Review of nanobody variants against a bacterial cupin domain-containing protein

The target was a bacterial cupin domain-containing protein, with this sequence: MTAGTSSSVFLDVASEVEIPEEGTLTRVLYRDDQIRVVVFAFDEGQELTDHTAAVPAIVQVISGRIRLDLDGDPVELEPGSWVRMEANLTHAVLALEPSVMLLTLLRSA

The starting nanobody, numbered sequentially rather than by an antibody scheme, was: EVQLLESGGGEVQPGGSLRLSCAASGFTLGDYSMSWYRQAPGKQREWVSHIFSGGDAYYAESVKGRFTISRDNAKNTLYLQMSSLRAEDTAVYYCARGIFDDDIITHVWGQGTLVTVKP

All structures and effects on binding described here were computed rather than measured, and rest on how a prediction model judged the interface.

The first variant carried S33E and Y58F. In their presence, predicted binding appeared greatly diminished, and the starting design remained the template. Binder S33 in CDR1 had made backbone hydrogen bonds to target T49 and D50 and a side-chain bond to D50. Binder Y58 in CDR2 had hydrogen-bonded to target R67 and rested against R67, L94 and L96. The variant could not be placed reliably on the target. A glutamate beside the acidic D50 may have been repelled, but the Y58 hydroxyl was lost too, so neither mutation could be blamed alone.

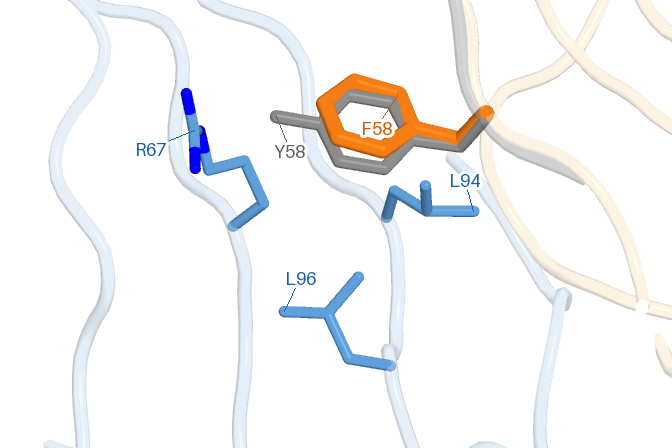
Binder mutation Y58F, with the old side chain in gray, the new one in orange and target R67, L94 and L96 in blue. Here and below, any dashes link polar atoms that lie close in one sampled model; the text goes by what most predictions agree on, which may be fewer bonds.

In silico, Y32R was expected to lower affinity sharply. Binder Y32 in CDR1 had lain against target T49 and D50, and with arginine there, no dependable binding mode emerged. A positive charge near D50 might seem attractive, but a flexible chain probably could not replace the flat packing surface of the ring.

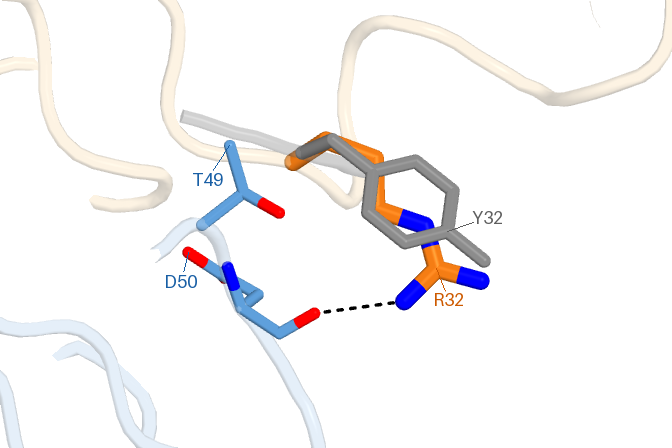
Binder mutation Y32R beside target T49 and D50.

In the variant combining I105V and H107F, both in CDR3, predicted recognition of the target was improved over the template. Binder I105 had touched target T24, T26, F40 and L48, and the shorter valine kept all but T26. Binder H107 had only grazed target T24, Q46 and E47, whereas phenylalanine settled against Q46. That firmer contact may explain the gain, although the two mutations were not separated. Both were carried forward.

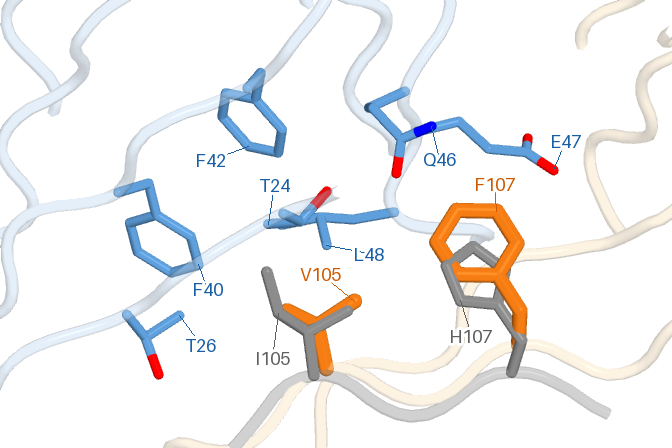
Binder mutations I105V and H107F among target T24, T26, F40, Q46, E47 and L48.

In the presence of F107Y, modelled binding appeared essentially unaffected. The binder's phenylalanine had packed against target Q46, while tyrosine formed hydrogen bonds to target T24 and Q46. Polar groups must give up water to bond with each other, which may be why the exchange came out even. The template kept F107.

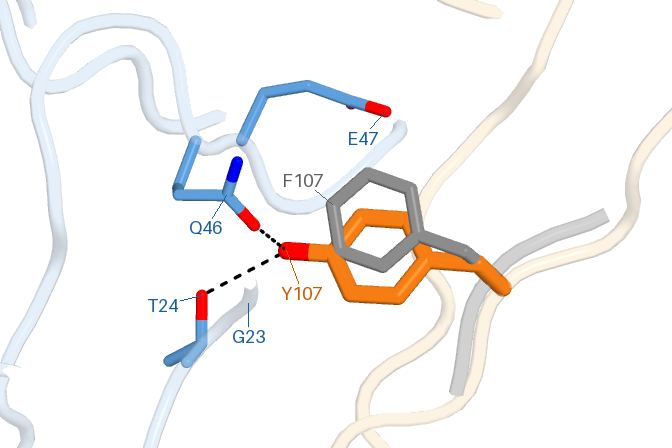
Binder mutation F107Y near target T24, Q46 and E47.

In silico, Y32F together with F52H was expected to reduce affinity severely. In the template, binder Y32 touched target T49, and binder F52 in CDR2 covered a patch formed by target R67, D69, A92 and L94. The variant gave no trustworthy complex. A more polar ring over A92 and L94 was a plausible cause, but this pair alone could not show which mutation mattered. Neither was kept.

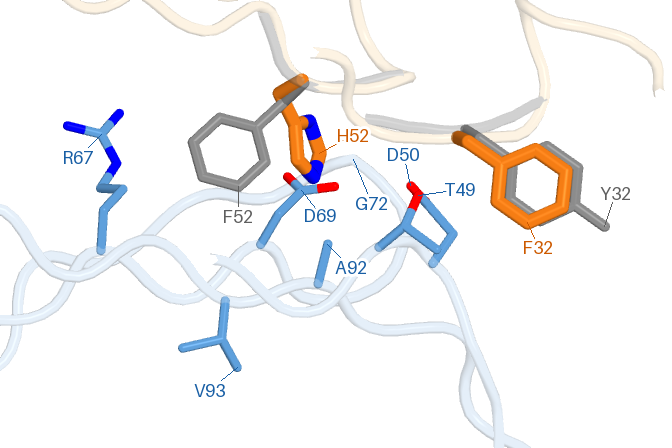
Binder mutations Y32F and F52H with target T49, D50, R67, D69 and A92.

In the S53R variant, computed recognition of the target was better than in the template. Binder S53 in CDR2 had made a hydrogen bond to target D50. Arginine lay along D50 and formed salt bridges with both it and target D71. Its length and positive charge apparently suited these acidic loop residues, and R53 became part of the template.

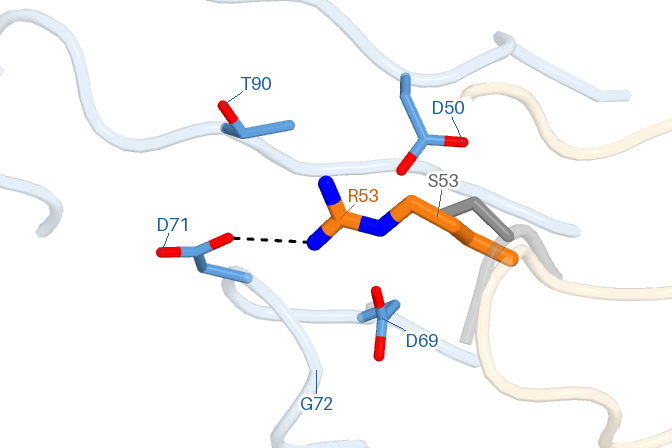
Binder mutation S53R facing target D50, D69 and D71.

With S33Y present, predicted binding appeared much diminished, and the mutation was set aside. Binder S33 had been hydrogen-bonded to target T49 and D50, but the tyrosine variant had no reliable placement. Where the backbone approaches the target closely enough to bond, there is probably little room for a large ring, and the serine's own bond to D50 would also be lost.

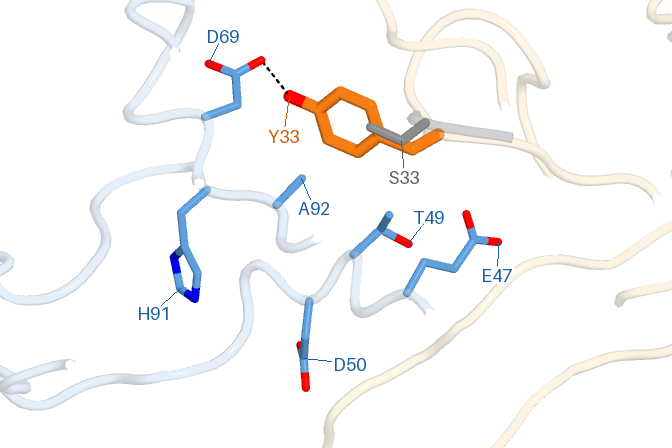
Binder mutation S33Y among target E47, T49, D50 and A92.

In silico, F52R was expected to lower affinity by a wide margin. The binder's phenylalanine had packed against target R67, D69, A92 and L94, and the arginine's contacts could not be established. Although D69 offered a possible partner, the new charge would also have been near R67 and the nonpolar A92 and L94, which likely suited a hydrophobic ring better. F52 stayed.

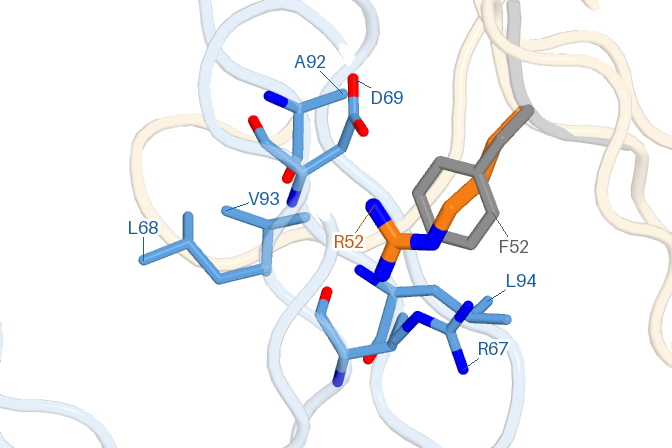
Binder mutation F52R over target R67, D69, A92 and L94.

In the variant carrying Y32F alone, predicted recognition was about equal to that of the template. Phenylalanine rested on target T49 as tyrosine had, although elsewhere binder H50 lost a hydrogen bond to target E47. Taken with Y32R, this suggested that the ring mattered more than its hydroxyl, and it cast suspicion on F52H in the earlier pair. The template retained Y32.

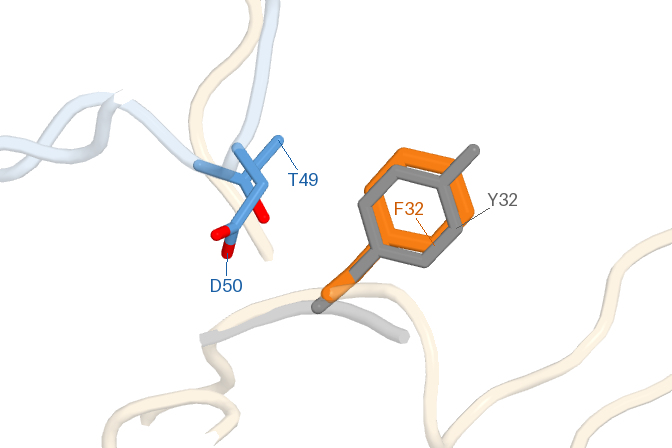
Binder mutation Y32F beside target T49 and D50.

In the presence of H50V and G98Y, computed binding appeared greatly diminished. Binder H50 in CDR2 had hydrogen-bonded to target E47 and touched E47 and L94. Binder G98 in CDR3 had bonded through its backbone to target E47 and to the backbone of target T49. No convincing complex was obtained. Tyrosine may have crowded that strand, valine may have left the histidine's contacts unfilled, or both. The template was unchanged.

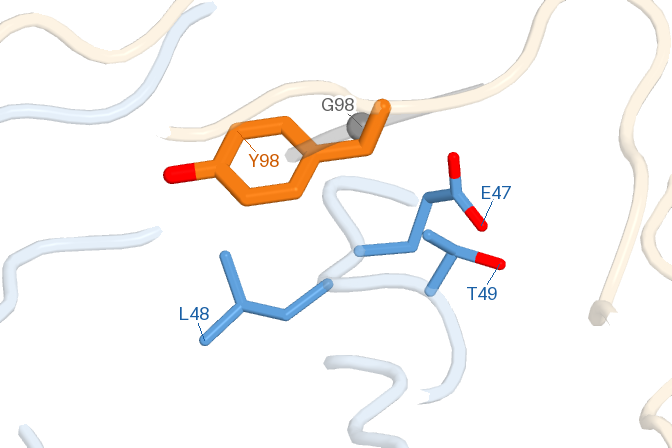
Binder mutation G98Y against target E47, L48 and T49.

In the G98A variant, modelled recognition was improved over the template. Alanine kept the backbone pairing with target T49 and packed against target E47 in place of glycine's hydrogen bond. Binder S33 also gained a side-chain bond to T49. Meanwhile, binder H50 lost its bond to E47, binder D103 its salt bridge to target R31, and binder V105 its contact with target F40. The methyl group may have outweighed these losses by filling a small gap and stiffening the backbone. A98 was carried forward.

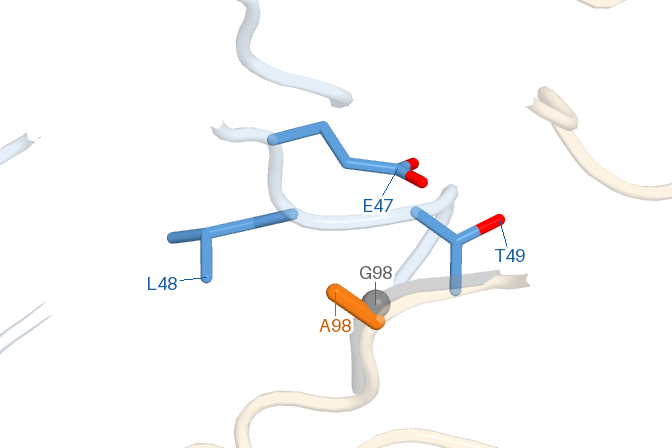
Binder mutation G98A against target E47, L48 and T49.

In silico, D102E was expected to lower affinity for the target. Neither aspartate nor glutamate at this CDR3 position made a persistent contact with the target, so the contacts did not explain the decline. The template kept D102.

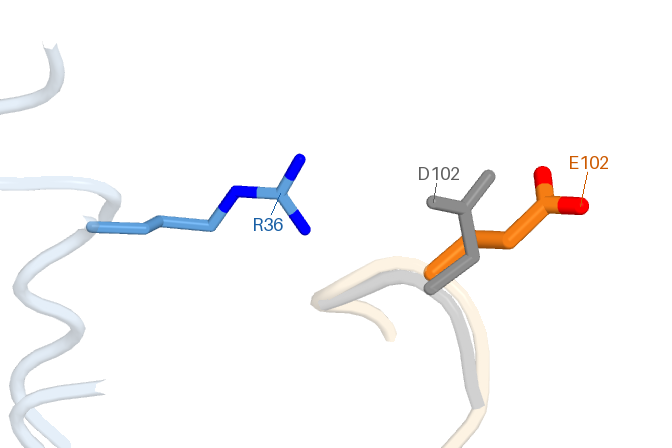
Binder mutation D102E shown with target R36.

In the Y58L variant, predicted recognition was far poorer than in the template. Binder Y58 had hydrogen-bonded to target R67 and spanned R67, L94 and L96, whereas leucine reached only L94. Binder S33 also lost its side-chain bond to target T49. New hydrogen bonds from binder Q44, R45 and H50 to target E21, E22 and E47, respectively, did not compensate. The site seemed to need the reach and hydroxyl of tyrosine more than simple hydrophobicity, and Y58 stayed.

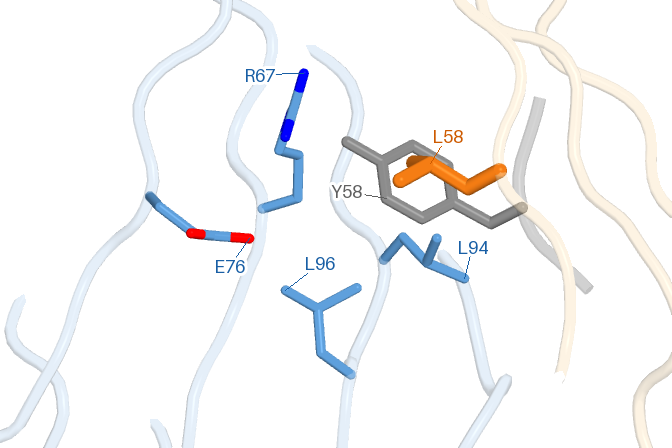
Binder mutation Y58L near target R67, E76, L94 and L96.

In the presence of F52H alone, modelled binding appeared severely diminished. Binder F52 had covered target R67, D69, A92 and L94, and the histidine variant could not be positioned with any certainty. This mutation was therefore probably sufficient to explain the earlier result with Y32F. Like arginine, histidine seemed too polar for the patch, despite being aromatic, and it was not adopted.

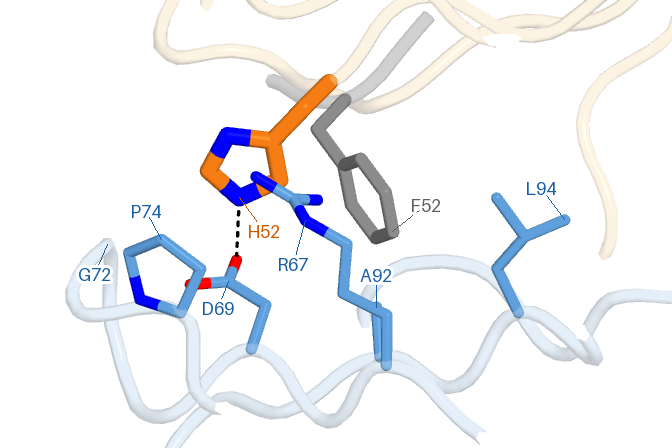
Binder mutation F52H over target R67, D69, A92 and L94.

In silico, A98Y was expected to cut affinity steeply. Binder A98 had sat against target E47 while pairing with the backbone of target T49, and tyrosine gave no credible arrangement even with binder H50 intact. Since alanine had improved on glycine, the space apparently admitted a methyl group but not a large ring. A98 was retained.

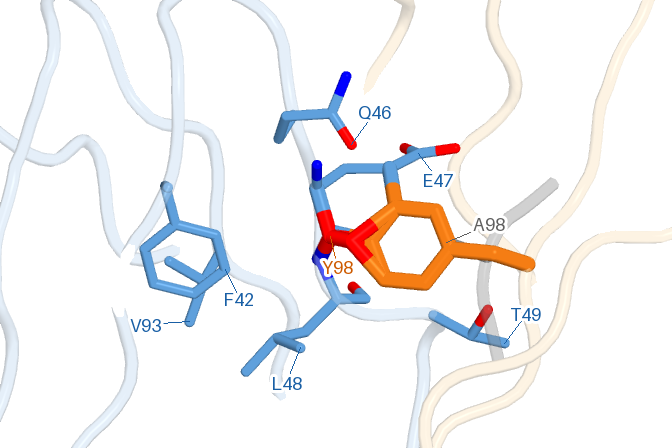
Binder mutation A98Y alongside target Q46, E47, L48 and T49.

In the S33I variant, computed recognition was much poorer than in the template. Binder S33 now bonded to target T49 and D50 through both backbone and side chain, while isoleucine left the binding mode unresolved. Its branched side chain adds bulk and cannot form hydrogen bonds. Every replacement tried here was larger than serine, consistent with a tight polar site, and S33 stayed.

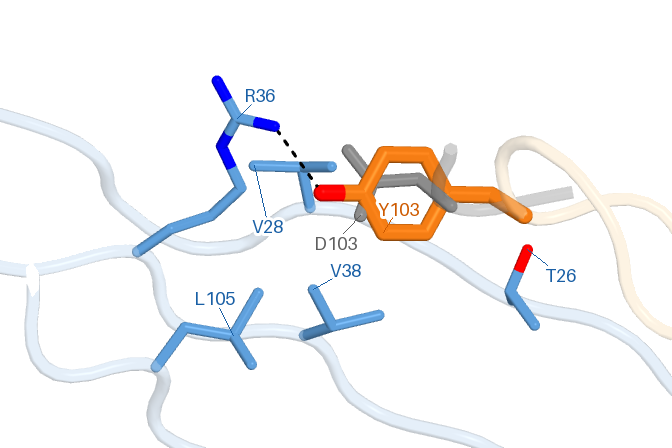
Binder mutation S33I among target E47, L48, T49 and D50.

With D103Y present, predicted binding appeared greatly diminished. Binder D103 in CDR3 had made a backbone hydrogen bond to target T26, touched target V28 and formed a salt bridge with target R36. The tyrosine variant yielded no reliable complex and was dropped. Either the lost charge or the added bulk could have been responsible.

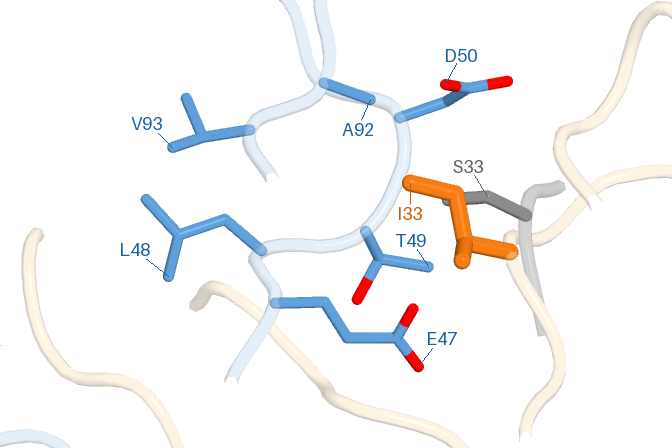
Binder mutation D103Y near target T26, V28, R36 and V38.

In silico, D103L was expected to lower affinity drastically, and the template kept D103. The aspartate's contacts with target T26, V28 and R36 again gave way to an uncertain placement. Leucine is much closer to aspartate in size and shape than tyrosine is, so the missing negative charge opposite R36 became the likelier explanation for both results.

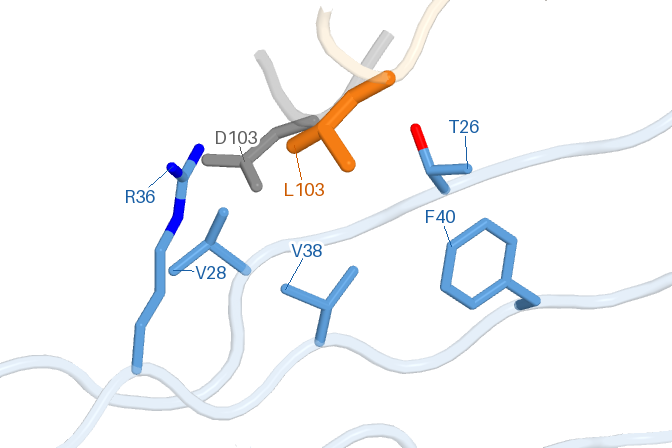
Binder mutation D103L near target T26, V28, R36 and F40.

The best design overall carried S53R, G98A, I105V and H107F. It was predicted to bind far better than the starting nanobody, although confidence in its modelled interface was only moderate. Its sequence was: EVQLLESGGGEVQPGGSLRLSCAASGFTLGDYSMSWYRQAPGKQREWVSHIFRGGDAYYAESVKGRFTISRDNAKNTLYLQMSSLRAEDTAVYYCARAIFDDDIVTFVWGQGTLVTVKP

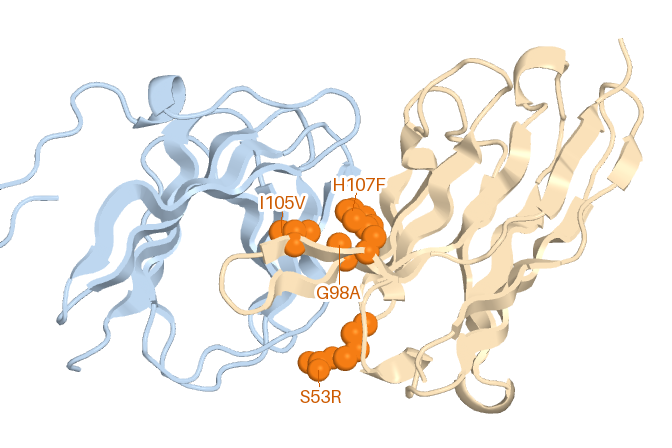
The whole final complex, with the target in pale blue, the binder in pale orange and the side chains changed by S53R, G98A, I105V and H107F as orange spheres.

The predictions favored a binder that lay close along target E47 to D50, with small residues at the points of backbone contact. That meant serine at binder position 33, bonding to target T49 and D50, and alanine at binder position 98, against target E47. Nearby, binder position 32 was served by either tyrosine or phenylalanine, and position 53 did better with an arginine that reached target D50 and D71. The target surface around R67 and L94 favored a nonpolar ring at binder position 52 and tyrosine at 58.

In CDR3, the predictions favored aspartate at binder position 103, opposite target R36. Binder F100, which was never varied, covered the hydrophobic target residues F40, L48 and L103. Binder V105 and F107 helped as a pair, and tyrosine did about as well at 107. The binder changes to avoid were bulky side chains at 33 or 98, arginine at 32, polar or charged replacements at 52, leucine at 58, loss of the charge at 103 and, for reasons that stayed unclear, glutamate at 102.